The starting design is a 63-residue minibinder that lays a helix and a three-stranded sheet against its target, a bacterial metallo-beta-lactamase domain-containing protein.

Target sequence: MPNVSEGIAYQGEETLTVGPFRIQFMKTIHPVPCYAMRFEEINTGKVFVFGADSAYLPAFVPFVKEADLFLADTNLFNGNEGHPAHMTAAEVGSIAEAGEVKGLVLTHLPQKGDLNVLLEQARAAAPSVAVSLAAKHRIITI

Starting design: MIEEIKEQLSEALKKAPSEPSVRKIKVEYDEDDKDDLTFYFSNGSTIELLFDSSGVQAVRVKS

A model of the two together, with the target as the first chain:
Amino acid sequence: MPNVSEGIAYQGEETLTVGPFRIQFMKTIHPVPCYAMRFEEINTGKVFVFGADSAYLPAFVPFVKEADLFLADTNLFNGNEGHPAHMTAAEVGSIAEAGEVKGLVLTHLPQKGDLNVLLEQARAAAPSVAVSLAAKHRIITI
Amino acid sequence: MIEEIKEQLSEALKKAPSEPSVRKIKVEYDEDDKDDLTFYFSNGSTIELLFDSSGVQAVRVKS
């Protein structure tokens, strides 16, 4: 029987409970120390994951598991997989799909290129997930 | 390191309400060094988190 410890196994010493949240941390792959954060709202069980800056990391999948919202560093178009500091749309989409997140927001966007292509690439990798682009002043209703 | 991040979050979030639920999240992203997340709670209070690649730079709680 699979157990619920999947999230607990990678969350050991990196957990903080304060105010409305239980917060879990995961060190990402980036040239400077950087941490993704998983905020679980204690009263509702809703989960919000801030992925921070990171290269692709398989540990993201259990870290984002069933999140209501995942904000992910999607600095690269497909074809650039394995970059040492950031992820492609396909990499981010695959994490969100395998993690069964409800909503994926692409952030840290490429400075050049057609962002609609980036969005399409992420959606192709995450057909079950509501995928959208970050924008200034964007408000997401929970 | 991570302990400094935990301390920043603990100090700021001690003031945060524990009973109301999050209703909205404002997300502000751009190419600058800062990310801004604001949690809007059912009682009208907010928690704003400012991030950069080195950690949480500020936490603001408003009742």
């Amino acid at each position: 029987m699979p157990n619920v410890s999947e999230g607990i196994a990678y969350q050991g010493e990196e957990t903080l409970t304060v105010g409305p949240f239980r917060i879990q941390f995961m060190k990402t792959i980036h040239p400077v120390p950087c941490y993704a954060m998983r905020f679980e709202e204690i009263n509702t069980g809703k989960v919000f994951v801030f992925g921070a800056d990171s290269a692709y990391l398989p540990a993201f999948v259990p870290f984002v598991k069933e999140a209501d919202l995942f904000l992910a560093d999607t600095n690269l178009f497909n074809g650039n997989e394995g970059h040492p500091a950031h992820m492609t749309a396909a990499e981010v989409g695959s994490i969100a799909e395998a993690g069964e997140v409800k909503g994926l927001v692409l952030t840290h966007l490429p400075q050049k290129g057609d962002l609609n292509v980036l969005l399409e690439q992420a959606r192709a990798a995450a057909p079950s997930v509501a995928v959208s682009l970050a924008a200034k002043h964007r408000i997401i209703t929970i | 390191m991570i302990e400094e991040i935990k301390e920043q979050l603990s100090e700021a979030l001690k003031k945060a309400p524990s009973e109301p639920s999050v209703r909205k999240i404002k997300v502000e992203y751009d190419e600058d060094d800062k990310d801004d997340l604001t949690f809007y709670f059912s009682n009208g209070s907010t928690i704003e988190l400012l991030f950069d690649s080195s950690g949480v730079q500020a936490v603001r709680v408003k009742s």

Along the binder's helix, Ile2, Lys6, Leu9 and Leu13 cover the target's Tyr35, Phe25, Leu16 and Val18. The first strand pairs with the target's C-terminal segment, with backbone hydrogen bonds from binder Arg23, Ile25 and Val27 to target Ile142, Ile140 and Arg138. The other strands cover a hydrophobic target surface that includes Phe21, Met37, Phe39, Phe48 and Phe50.

All structures and effects here come from computational prediction of the interface, not from measurement.

## Round 1: P20A and E28D

Binder Pro20 only grazes target Glu41 and Asn43, while Glu28 rests on target His137 and hydrogen-bonds to it. Together the changes are expected to enhance affinity, and both are kept. Asp28 holds the same contacts, and Ala20 remains marginal. Binder Leu13 gains target Phe21, but other contacts lapse, so no clear cause emerges.

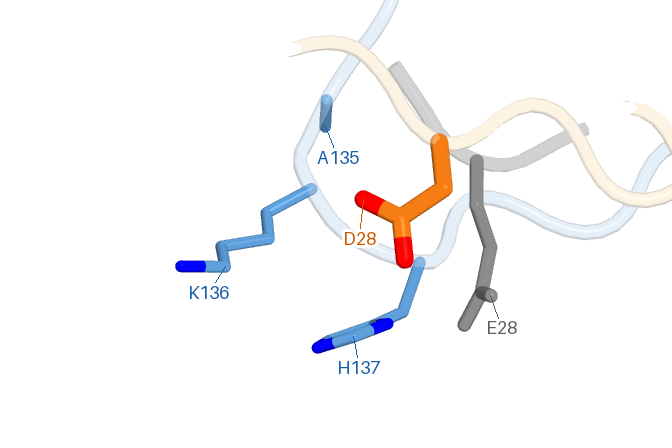
E28D near target Ala135, Lys136 and His137, with the old side chain gray, the new one orange and target residues blue. Each close-up shows one of several predicted models, with close polar atoms joined by dashes; some don't hold up in repeat predictions, and the text doesn't count them.

## Round 2: D28Q and S53T

The binder's Asp28 bonds to target His137, and its Ser53 sits in a loop skimming target Val32 and its neighbors. Computed binding holds level, so neither change is adopted. Gln28 retains the hydrogen bond without the packing, and Thr53 stays peripheral.

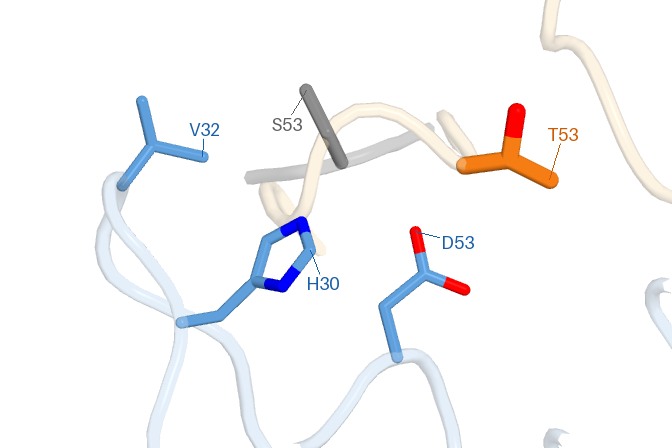
S53T with target His30, Val32 and Asp53.

## Round 3: K6R and E19D

Binder Lys6 forms a salt bridge with target Glu14 and lies across Leu16 and Phe25; binder Glu19 brushes target Asn43. The pair is predicted to be harmless, but is not kept. Arg6 trades the salt bridge and Leu16 contact for hydrogen bonds to the target backbone at Glu13 and Thr15, perhaps an even exchange.

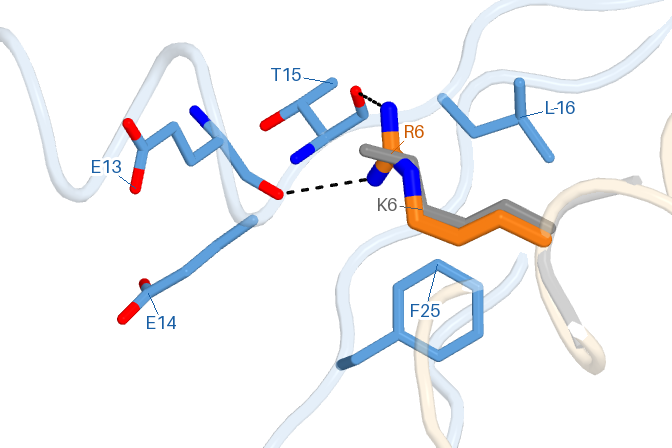
K6R with target Glu13, Glu14, Thr15, Leu16 and Phe25.

## Round 4: S21T and V56L

In the binder's loops, Ser21 hardly reaches target Glu41 and Thr44, and Val56 leans on target Met37. Computed binding goes up, making this the best design so far. Thr21 now packs against both its target neighbors, and Leu56 stays on Met37. The added carbon may improve the fit at either site.

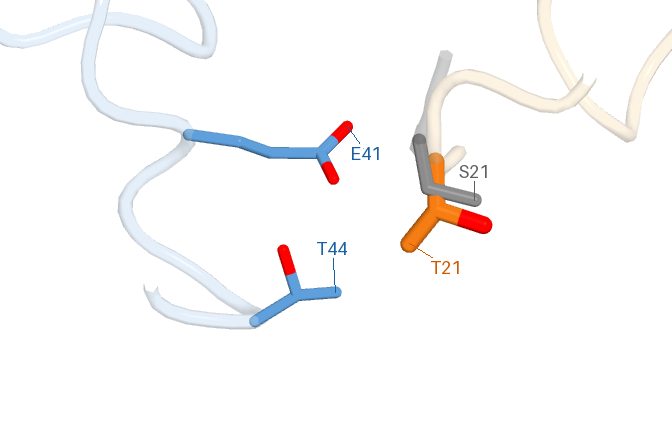
S21T with target Glu41 and Thr44.

## Round 5: E3D and K14R

On the binder's helix, Glu3 lies near the like-charged target Glu14, and Lys14 grazes target Val18. Affinity is expected to stay about the same, and the changes are dropped. Asp3 withdraws from the target but remains acidic, while Arg14 engages no more than lysine does.

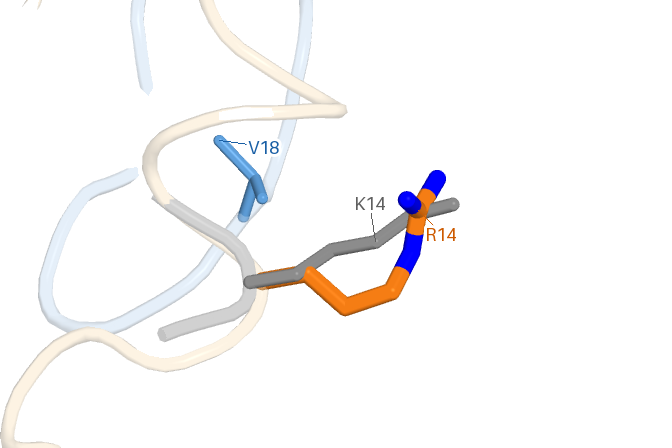
K14R beside target Val18.

## Round 6: I2L and E3R

Binder Ile2 sits on target Glu14, Phe25 and Tyr35, and binder Glu3 still faces that glutamate. The combination is computed to be favorable and carries forward. Leu2 keeps the same partners, and binder Lys6 gains hydrogen bonds to the backbone of target Glu13 and Thr15. Arg3 makes no lasting contact, so any contribution from it is probably electrostatic.

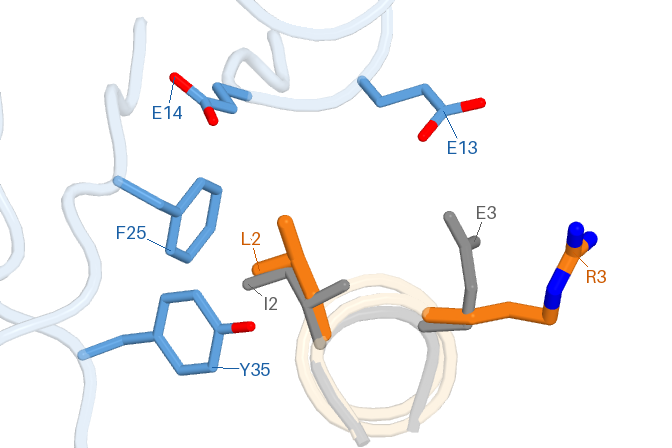
I2L and E3R with target Glu13, Glu14, Phe25 and Tyr35.

## Round 7: I5L and D28S

Binder Ile5 lightly touches target Phe25, Tyr35 and Met37, while Asp28 engages target His137. The predicted effect is neutral, leaving the best design so far in place. Leu5 settles onto both aromatic rings, and Ser28 keeps only the hydrogen bond. The gain and loss may cancel, or both may be unimportant.

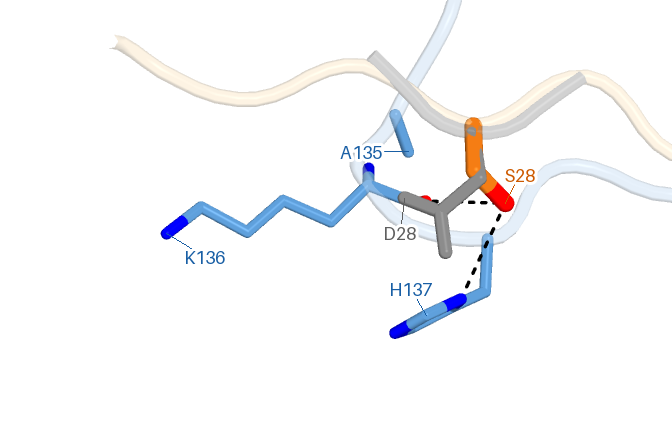
D28S with target Ala135, Lys136 and His137.

## Round 8: L9R and R23Q

Binder Leu9 rests on target Leu16 and Phe25, and Arg23 pairs through its backbone with target Ile142. These changes are expected to reduce affinity sharply and are discarded. Gln23 preserves the pairing, but Arg9 finds no stable partner, and binder Lys6 loses its bonds to the target backbone. Putting a charge on a hydrophobic patch is the likelier cause.

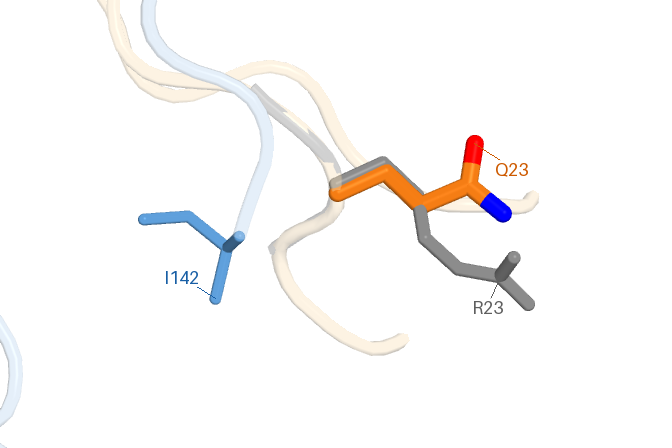
R23Q beside target Ile142.

## Round 9: L49M and S53W

Binder Leu49 contacts target Phe39, and Ser53 skirts target Val32 and Cys34. Computed binding hardly moves, so neither change stays. Met49 supplies a similar nonpolar contact, and even tryptophan at binder position 53 finds little to hold.

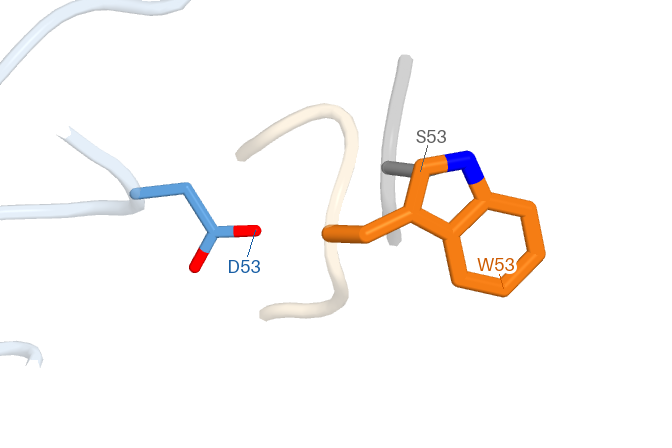
Binder S53W near target Asp53.

## Round 10: K6L and F39M

Binder Lys6 bonds to the target backbone while covering Leu16 and Phe25. The binder's Phe39 nests among target Phe21, Phe39 and Phe48. This pair is predicted to be harmful and is set aside.

Leu6 touches target Tyr10 and Phe25 but cannot make lysine's hydrogen bonds, and binder Leu2 and Leu9 both lose target Phe25. Met39 exchanges target Phe48 for Phe50. A loosened helix, the missing aromatic ring or both could be responsible.

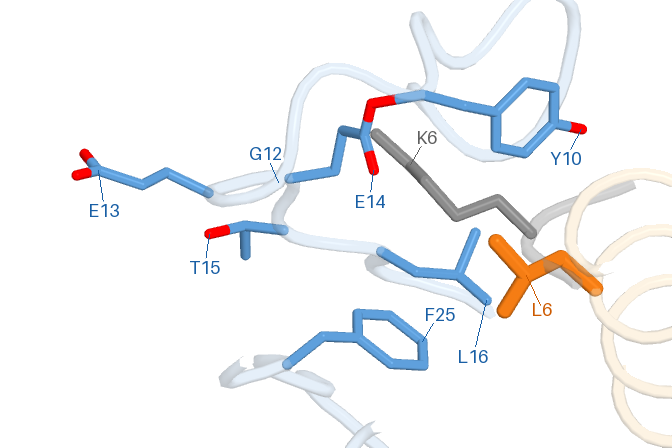
K6L with target Tyr10, Glu13, Thr15, Leu16 and Phe25.

## Round 11: V27E and E31M

Binder Val27 packs against target Leu71 and pairs with the Arg138 backbone; binder Glu31 just reaches target Gln111. Computed binding goes down steeply, and the changes are rejected. The variant cannot be placed reliably, so its contacts are unknown. A carboxylate facing leucine within the paired strand is a plausible cause, though it is not tested alone.

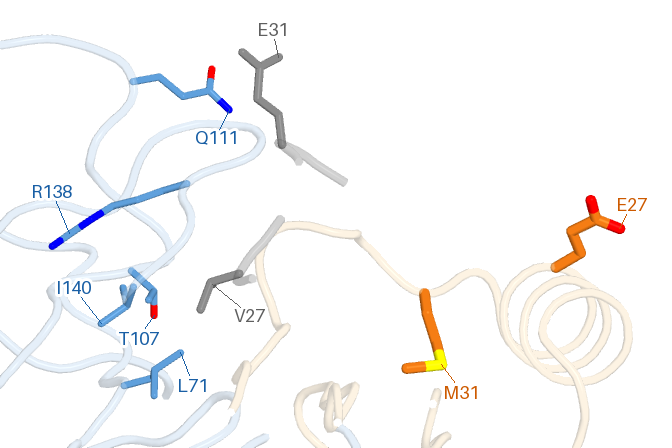
V27E and E31M laid onto the earlier design's pose, with target Leu71, Thr107, Gln111, Arg138 and Ile140.

## Round 12: E19Q and L37F

Binder Glu19 is loosely in touch with target Asn43, as is Leu37 with target Phe50 and Leu71. No real shift in affinity is expected, and the best design so far stands. Phe37 packs against both hydrophobic residues while Gln19 stays marginal. The contacts do not explain why the fuller packing brings no benefit.

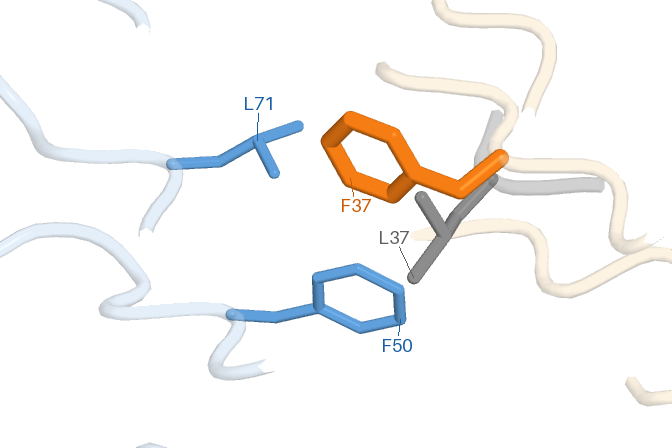
L37F with target Phe50 and Leu71.

## Round 13: K14L and E19R

The binder's Lys14 and Glu19 graze target Val18 and Asn43, respectively. Replacing them is computed to make little difference, and both remain as they are. Leu14 and Arg19 are equally detached, which suggests that charge matters little at this rim.

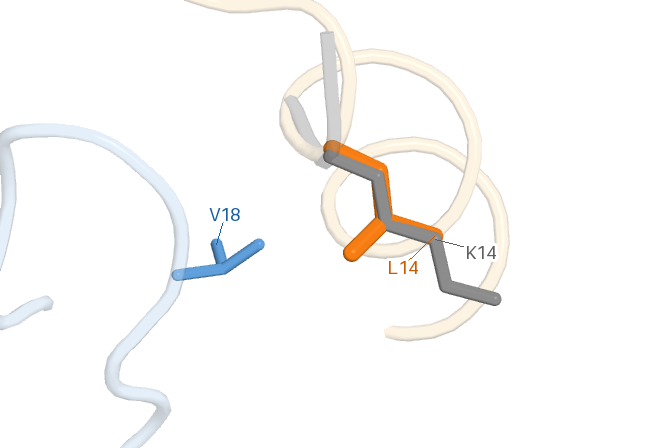
K14L beside target Val18.

## Round 14: L2F and L49K

Binder Leu2 lies on target Glu14, Phe25 and Tyr35, and Leu49 on target Phe39. The variant is computed to be strongly unfavorable and is abandoned. Phe2 keeps its partners, but Lys49 loses the target ring, and binder Lys6 and Leu9 slip off target Leu16. A charge in the sheet's hydrophobic face is the main suspect, although the bulkier Phe2 may also disturb the helix.

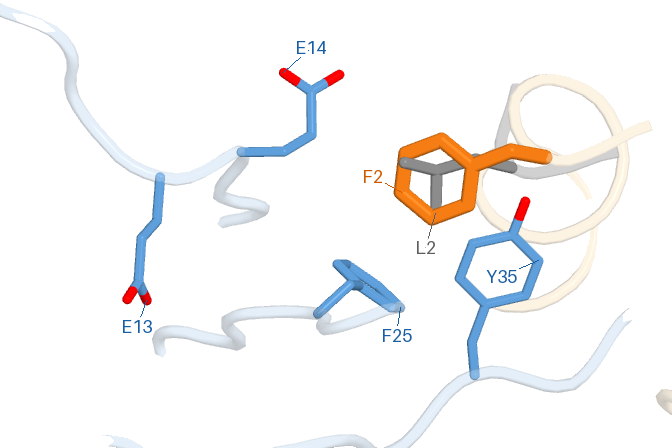
L2F with target Glu13, Glu14, Phe25 and Tyr35.

## Round 15: E31A and I47F

Binder Glu31 brushes target Gln111, and Ile47 rests on target Pro20. The changes are predicted to be harmless, without earning a place. Ala31 bonds through its backbone to Gln111, and Phe47 switches to target Phe39. The binder's own Phe39 loses that ring, so the packing seems merely redistributed.

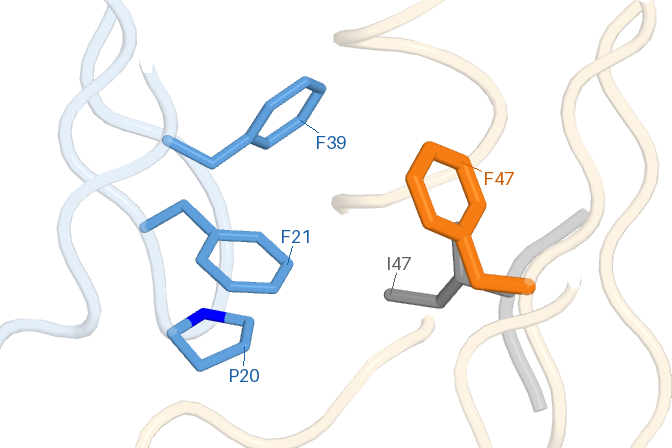
I47F with target Pro20, Phe21 and Phe39.

## Round 16: D35E and L49I

Binder Asp35 touches target Phe50 close to the like-charged Asp53, while binder Leu49 meets target Phe39. Computed binding is essentially unchanged, and neither change is retained. Glu35 keeps both the contact and the nearby like charge, and Ile49 keeps the ring, so the chemistry is much as before.

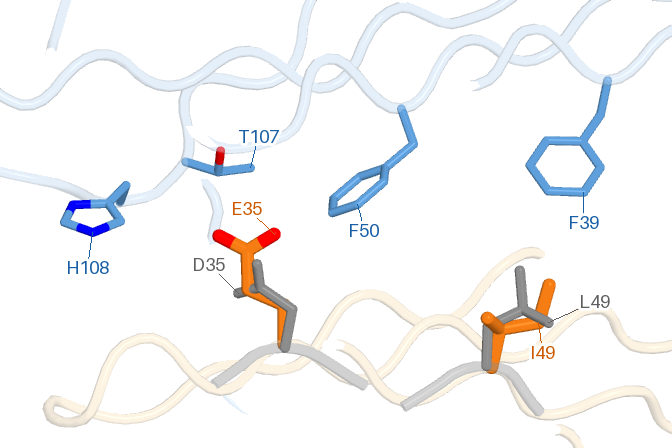
D35E and L49I with target Phe39, Phe50, Thr107 and His108.

## Round 17: I25L and S54R

Binder Ile25 fits against target Phe48 and Ile142 and pairs with Ile140; binder Ser54 skims target Val32 and Pro33. Predicted affinity roughly matches the best design so far, which stays. Leu25 keeps the backbone bond but loses the packing, possibly offset by Arg54 settling on target Val32.

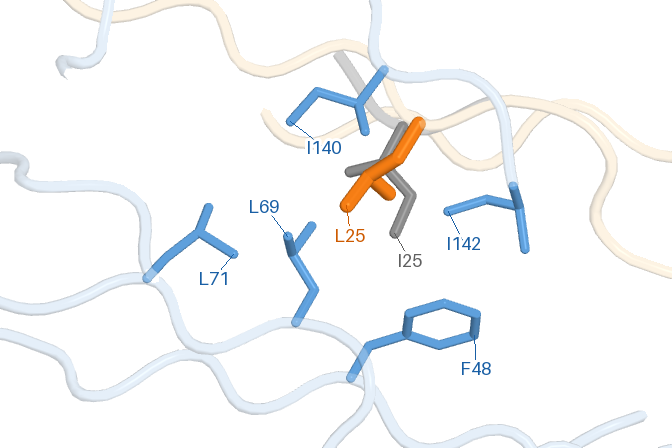
I25L with target Phe48, Leu69, Leu71, Ile140 and Ile142.

## Round 18: K24A and D35P

Binder Lys24 lies along target Ile139, and Asp35 still sits on target Phe50 near Asp53. The pair is predicted to be helpful and is kept. Pro35 holds Phe50 without a negative charge, Ala24 makes only glancing contacts, and binder Ile25 gains target Leu69.

Relief of charge repulsion may outweigh the losses, which include binder Val27's bond to target Arg138 and binder Asp28's earlier contacts with target His137. Neither change is tested alone.

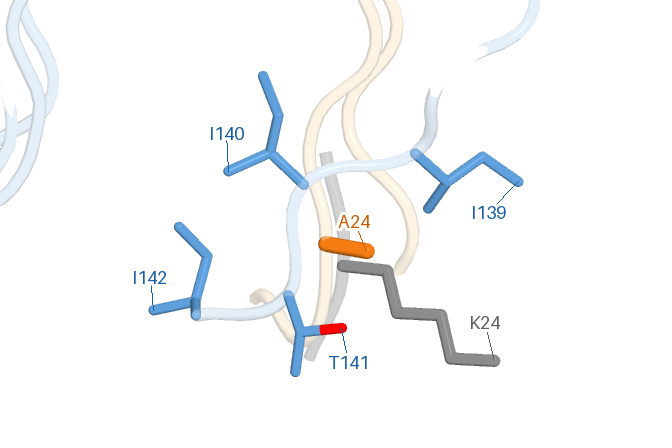
K24A with target Ile139, Ile140, Thr141 and Ile142.

## The final design and what the target wants

The best design overall comes from round 18 and carries I2L, E3R, P20A, S21T, K24A, E28D, D35P and V56L. It is predicted to bind far better than the start, with a confidently modelled interface.

Final design: MLREIKEQLSEALKKAPSEATVRAIKVDYDEDDKPDLTFYFSNGSTIELLFDSSGLQAVRVKS

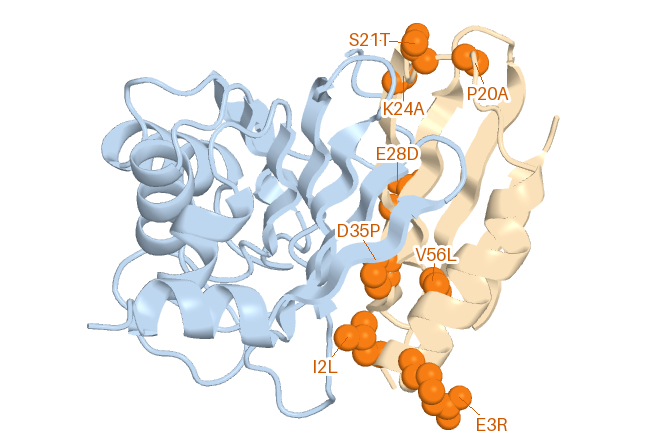
The final complex, with the target pale blue, the binder pale orange and side chains that differ from the start as orange spheres.

The predictions favor a broad nonpolar face. On the binder's helix, Leu2, Leu9 and Leu13 cover the target patch around Phe25 and Val18. On its sheet, aliphatic residues at 25, 27 and 49 and phenylalanines at 39, 41 and 51 meet the target's aromatic cluster and nearby leucines. Position 49 accepts leucine, isoleucine or methionine.

Polar contacts frame this face. Binder residues 23 and 25 pair with the target's C-terminal backbone, and lysine or arginine suits position 6, where a long chain can both pack and bond. The favored combinations also place threonine at 21 and remove the acids at 3 and 35, near target Glu14 and Asp53.

Since changes come in pairs, single-position lessons are inferences. Still, the predictions argue most strongly against charges at binder positions 9, 27 and 49, and also against giving up the basic residue at 6 together with the ring at 39. They show little to gain from the substitutions tried at rim positions 14, 19 and 53.